# Nanobody mutations against a Cycloclasticus sulfurtransferase

Target, a sulfurtransferase (possibly one domain of it) from an unclassified Cycloclasticus: MNGRLTEWIKLDYKTDSGIQEVKKSKLIPRLSEEKLARMLSVFAAIKDEQKILVDIRAEQEYIGKESQIEVYGHIPSAINIPWTKNLTAGFKKFRPANELKTLYADLDPAKEITVYCNRGTEIGVSYVVLRTLRSKVRSYDGSWFEWSLNKELPIVNESK

Starting nanobody: QVQLVESGGGLVQPGGSLRLSCAASGFTFSINAMGWYRQAPGKQRELVARFRINGYKYYADSVKGRFTISGDNAKNTVYLQMNSLKPEDTAVYYCNAIPWVLGSDAGGDNYWGQGTQVTVSS

Folding the sequences together gives this model.
Amino acid sequence: MNGRLTEWIKLDYKTDSGIQEVKKSKLIPRLSEEKLARMLSVFAAIKDEQKILVDIRAEQEYIGKESQIEVYGHIPSAINIPWTKNLTAGFKKFRPANELKTLYADLDPAKEITVYCNRGTEIGVSYVVLRTLRSKVRSYDGSWFEWSLNKELPIVNESK
Amino acid sequence: QVQLVESGGGLVQPGGSLRLSCAASGFTFSINAMGWYRQAPGKQRELVARFRINGYKYYADSVKGRFTISGDNAKNTVYLQMNSLKPEDTAVYYCNAIPWVLGSDAGGDNYWGQGTQVTVSS
Repeated sequence: MNGRLTEWIKLDYKTDSGIQEVKKSKLIPRLSEEKLARMLSVFAAIKDEQKILVDIRAEQEYIGKESQIEVYGHIPSAINIPWTKNLTAGFKKFRPANELKTLYADLDPAKEITVYCNRGTEIGVSYVVLRTLRSKVRSYDGSWFEWSLNKELPIVNESK
Repeated sequence: QVQLVESGGGLVQPGGSLRLSCAASGFTFSINAMGWYRQAPGKQRELVARFRINGYKYYADSVKGRFTISGDNAKNTVYLQMNSLKPEDTAVYYCNAIPWVLGSDAGGDNYWGQGTQVTVSS
């Protein structure tokens, strides 16, 4: 795993010749280490009873029937709470606070939640709502795209 | 070979209780979730309860407060305690296991038991 994860992380290494290359090389290794650390943190969360992974994509993507990425499925242990459930139907307003509390009521407030989507770009609504309800909220910005690119990381497809 | 063996079904009067068991054996990879679906005659199969590897439990609205899912990792078994049973709970109940696999093995098969009949009738 580590050697193949290292190979995957090397896809983020890009260098130019000369002085710029030296500066970019120092930055790129640090960014790659941060991506590896976040990815390993999500991997560790899979079996951690104090952590909850939340897939905020549409149900059909979560269960593996549709995909905006070539790979179908979701990260193991993740539950599905689509980000759109935070909003009223037909309008782009947040649901009232009592409804938002009910939406997340089954999630132990002491546990750390990590949210993810397809590419990290649609995390905001769910993140903001969760941060108003609890203190331990993280985002996995690499999301399904980064996770599924690494063929050595585990996936789940409920539709297979 | 993964095998899921259900037990504990039967005939019970309304208001009664049953405890279903599902023993899993033969798996060579991690199981992400185990759970219970049910199917009444002429109806679509529906998810009743699910127990995930991280301890998270899901219940369908129709059974919340009456059914409890639990797991025994030492025995690779999940249980469904069904209390306050109603005639509408009559169905074949299926154990289901959802594995996780490496991405190189892309979405391995899900597993189903043969089902156990639960009948709630006077």

Residues are numbered sequentially along each chain, without an antibody scheme. The nanobody's CDR1 and CDR2 sit near target Lys47 and Ser77, while CDR3 runs along the target's C-terminal stretch, Lys151 to Lys160. All structures and binding effects here come from computer modelling rather than experiment. Each mutant is built on and compared with the working design, the best so far.

## S30N

S30N in CDR1 is predicted to be harmless. Serine only grazes target Lys47, whereas asparagine hydrogen-bonds to it. The bond brings no clear gain, perhaps because water serves the lysine equally well. Ser30 stays.

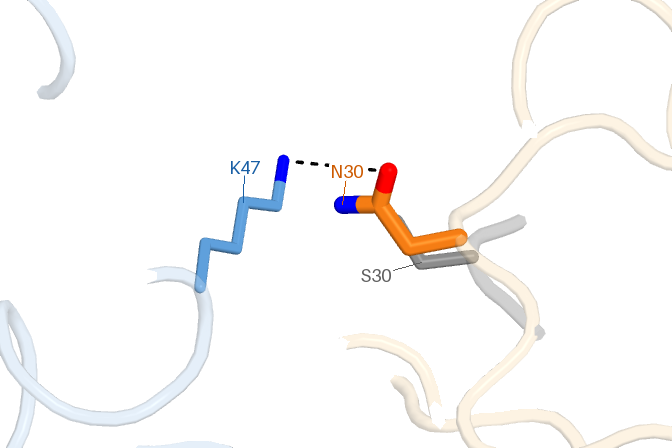
S30N beside target Lys47, with the old side chain gray, the new one orange and target residues blue. In every panel, a dashed line is a polar contact in that particular model; the text goes by what most predictions agree on, which may be fewer bonds.

## N32H and D109Q

This pair is predicted to be harmful. In CDR1, His32 keeps asparagine's contacts with target Val156 and the Ser77 backbone, and adds packing on Pro76 and Ser77. In CDR3, Gln109 loses a faint contact with target Lys160. Binder Ile53 leaves target Lys47 and Ser77, possibly displaced by the larger ring, though either mutation could be responsible.

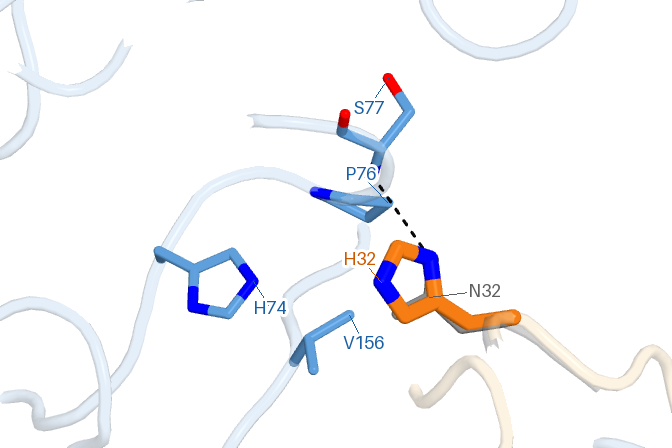
N32H near target Pro76, Ser77 and Val156, with the old binder laid onto the new pose.

## N110W

The prediction for N110W in CDR3 is harmful. Asparagine hydrogen-bonds to the backbone of target Asn157, Glu158 and Lys160. Tryptophan packs on Glu158 but keeps only the bond to that residue, so a compact amide seems better suited to this exposed backbone.

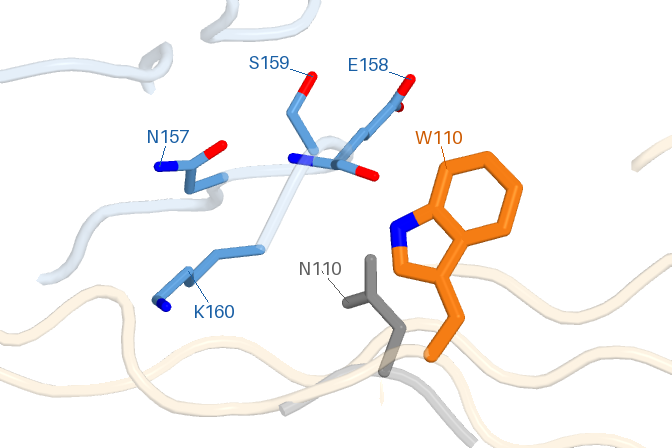
N110W beside target Asn157 to Lys160.

## V101D

V101D is also predicted to be harmful. Val101 in CDR3 pairs backbone to backbone with target Ile155; aspartate loses that bond and merely brushes Pro154. A charge probably sits poorly among these nonpolar residues.

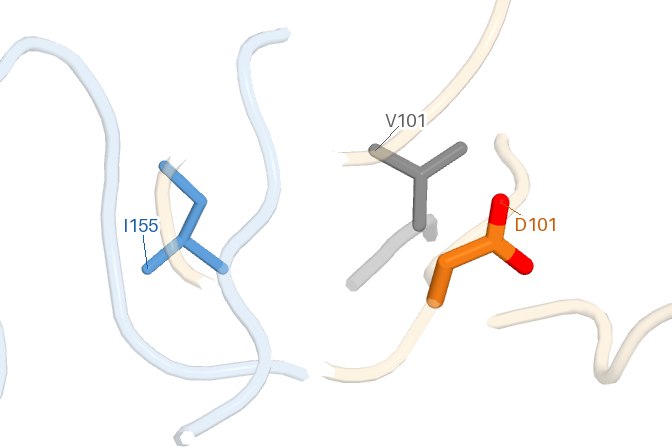
V101D beside target Ile155.

## R50Y and G103Y

Together these are predicted to be very harmful, and the mutant cannot be placed reliably. In the working design, Arg50 in CDR2 forms a salt bridge with target Glu158, and Gly103 in CDR3 bonds to the backbone of target Lys151 and Leu153. Lost charge, added bulk or both could be the cause.

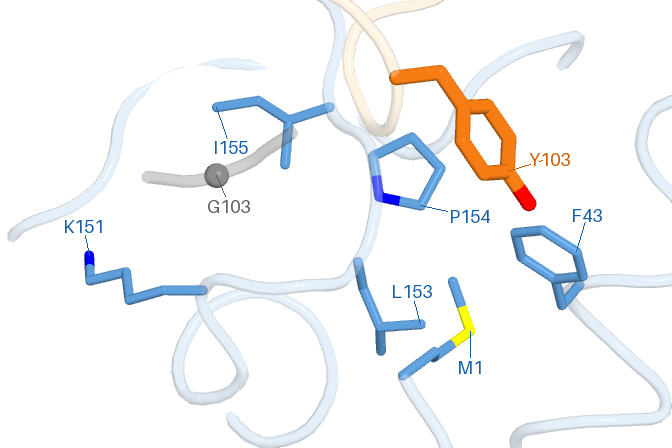
G103Y near target Lys151, Leu153 and Ile155, with the mutant laid onto the earlier pose.

## I98V and S104P

These CDR3 mutations come out as harmful in the prediction. The shorter Val98 packs on target Val156 instead of Glu158. Pro104 rests against target Lys151 but loses serine's backbone bond to it, plausibly because proline has no amide hydrogen. Their effects cannot be separated.

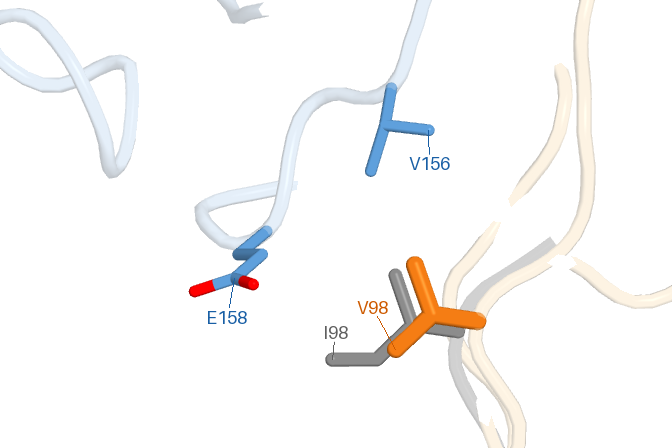
I98V near target Val156 and Glu158.

## G103T

G103T is predicted to be harmless. Threonine keeps the backbone bond to target Leu153, trades the one to Lys151 for a bond to the Asn150 backbone, and packs on Ser148 and Ile155. Binder Asn110 loses its bond to target Asn157. Gains and losses appear to cancel, and Gly103 stays.

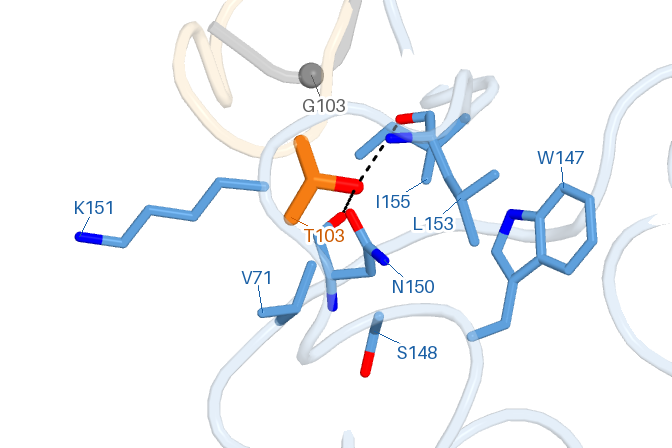
G103T among target Ser148, Asn150, Lys151, Leu153 and Ile155.

## N54L and V101P

A very harmful effect is predicted, with no trustworthy pose. Asn54 in CDR2 had packed on target Ser77, and Val101 had paired with the Ile155 backbone. Proline cannot donate a backbone hydrogen bond and may break that pairing, though the leucine could contribute too.

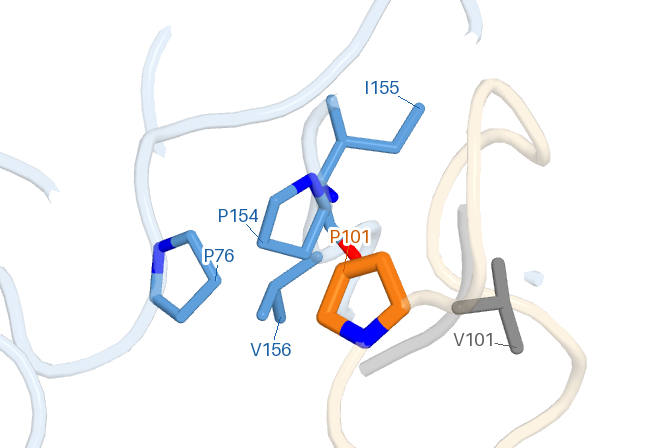
V101P near target Pro154, Ile155 and Val156, with the mutant laid onto the earlier pose.

## G107D and N110R

This CDR3 pair is predicted to be harmful. Asp107, like glycine, hardly reaches target Lys160. Arg110 gives up asparagine's bonds to the target backbone and only skims Glu158 and Lys160. Binder Gly103 and Ser104 also release target Lys151, and new CDR2 contacts apparently fail to compensate.

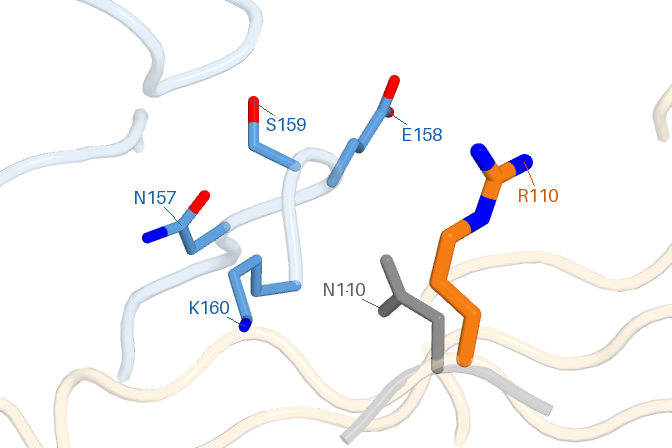
N110R beside target Asn157 to Lys160.

## N32D

N32D is predicted to be helpful, and the mutant becomes the working design. Aspartate keeps the contacts with target Val156 and the Ser77 backbone, and adds packing on Pro76. Binder Arg52, Trp100 and Val101 gain packing on target Ser77, Phe43 and Ile155 respectively, while Ser104 loses its bond to Lys151. A carboxylate of asparagine's size may accept the backbone hydrogen bond better without crowding its neighbours.

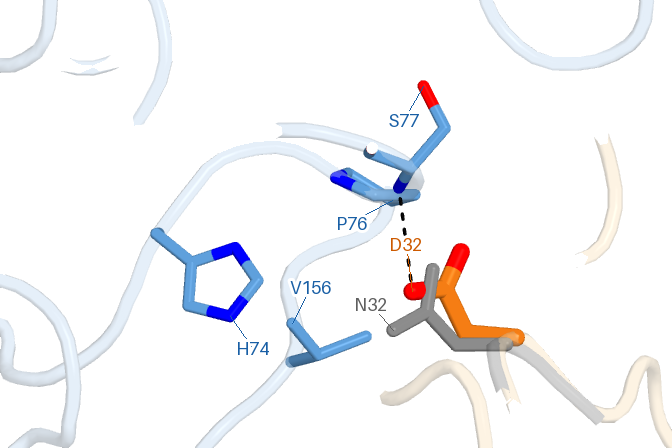
N32D near target Pro76, Ser77 and Val156.

## S30R and N110W

The combination is predicted to be very harmful, and the nanobody adopts a different pose. Arg30 finds no stable partner, where serine had grazed target Lys47. Trp110 abandons the target's C-terminal backbone for target Arg95, Glu99, Thr102 and Leu103. N110W alone was already unfavourable, but arginine's share is unknown.

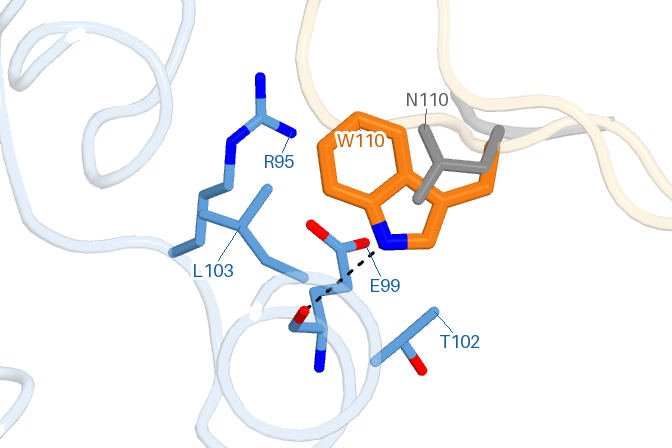
N110W near target Arg95, Glu99, Thr102 and Leu103, with the old binder laid onto the new pose.

## L102I and A106D

These CDR3 mutations are predicted to be helpful, and both join the working design. Ile102 packs on target Glu152 and Pro154, where leucine made only loose contact. Ala106 had a backbone bond to target Lys160; Asp106 forms a salt bridge with that lysine, packs on Tyr72 and bonds through its backbone to Asn157.

Nearby, binder Asp105 gains a salt bridge with target Lys151 and a backbone bond to Tyr72, and Gly107 bonds to Lys160. Binder Val101 loses its packing on Ile155, and Asn110 its bond to Asn157. Charge pairing and closer packing may both help, but neither mutation is tested alone.

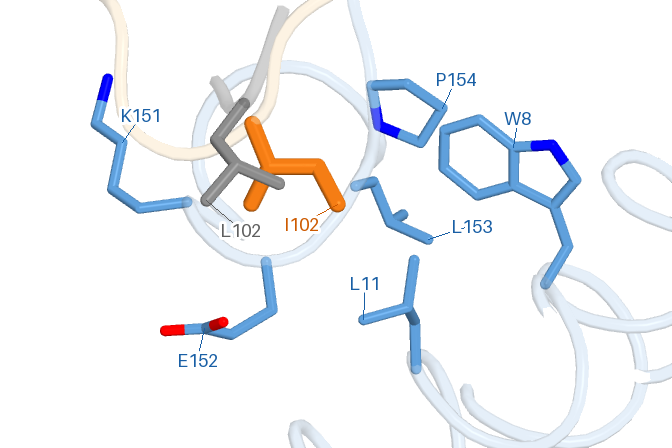
L102I near target Lys151 to Pro154, with the old binder laid onto the new pose.

## D32E and G103N

The prediction here is very harmful, and the pose shifts. Glu32 retains aspartate's contacts. Asn103 exchanges glycine's backbone bond to target Lys151 for bonds to Ser148, Asn150 and Leu153, while binder Ile53 comes off target Ile46 and Lys47. Either larger side chain might push the nanobody out of place, but the contacts do not settle which.

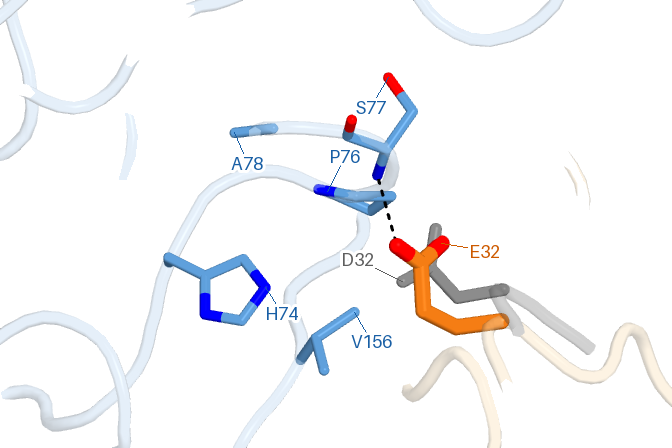
D32E near target Pro76, Ser77 and Val156.

## S104E and N110F

This pair is predicted to be very harmful and yields no dependable pose. Ser104 had only light contacts, including target Lys151, whereas Asn110 bonded to the backbone of target Glu158 and Lys160. Phenylalanine's ring cannot make such bonds, a likely cost, though the glutamate may matter too.

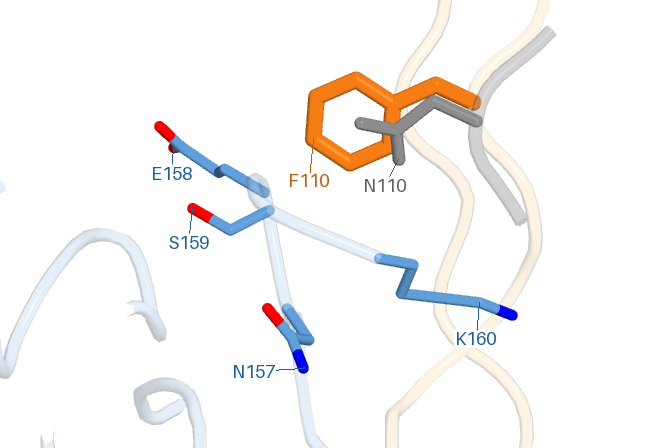
N110F beside target Asn157 to Lys160.

## P99V and G107D

These CDR3 mutations are predicted to be very harmful. Val99, like proline, only brushes target Val156. Asp107 loses glycine's backbone bond to target Lys160, and binder Asp105 and Asp106 lose theirs to Tyr72 and Asn157. The loop's shape may depend on proline's rigidity, glycine's flexibility or both.

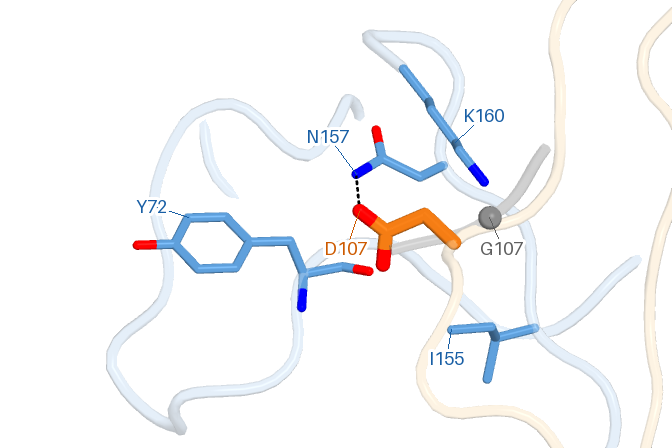
G107D near target Tyr72, Asn157 and Lys160.

## The final design

The best design carries N32D, L102I and A106D. It has a confidently modelled interface and is predicted to bind far better than the starting nanobody.

Final sequence: QVQLVESGGGLVQPGGSLRLSCAASGFTFSIDAMGWYRQAPGKQRELVARFRINGYKYYADSVKGRFTISGDNAKNTVYLQMNSLKPEDTAVYYCNAIPWVIGSDDGGDNYWGQGTQVTVSS

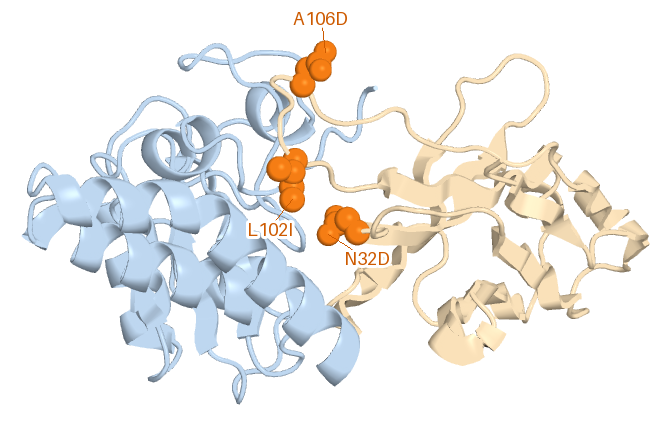
The final complex, with the target pale blue, the binder pale orange and side chains that differ from the start as orange spheres.

## What this target wants

The predictions favor a CDR3 that follows the target's C-terminal backbone, with nonpolar Val101 paired to Ile155, a small residue at 103 and Asn110 bonding near Glu158 and Lys160. They also favor a short acidic side chain at binder position 32, against the target's Ser77 backbone. Ile102 on target Pro154 and binder Asp106 on Lys160 are favored as a pair.

The modelled interface further rests on binder Arg50 and Arg52 pairing with target Glu158, Asp105 pairing with Lys151, and Trp100 packing among Ile46, Lys47, Pro76 and Pro154. Of these, only Arg50 is mutated, and never alone.

The predictions argue against aspartate at binder position 101 and bulky replacements for Asn110. Paired mutations also suggest avoiding longer side chains at 32, proline at 101 or 104, tyrosine at 103 and aspartate at 107. An extra contact, as at position 30, need not improve predicted binding.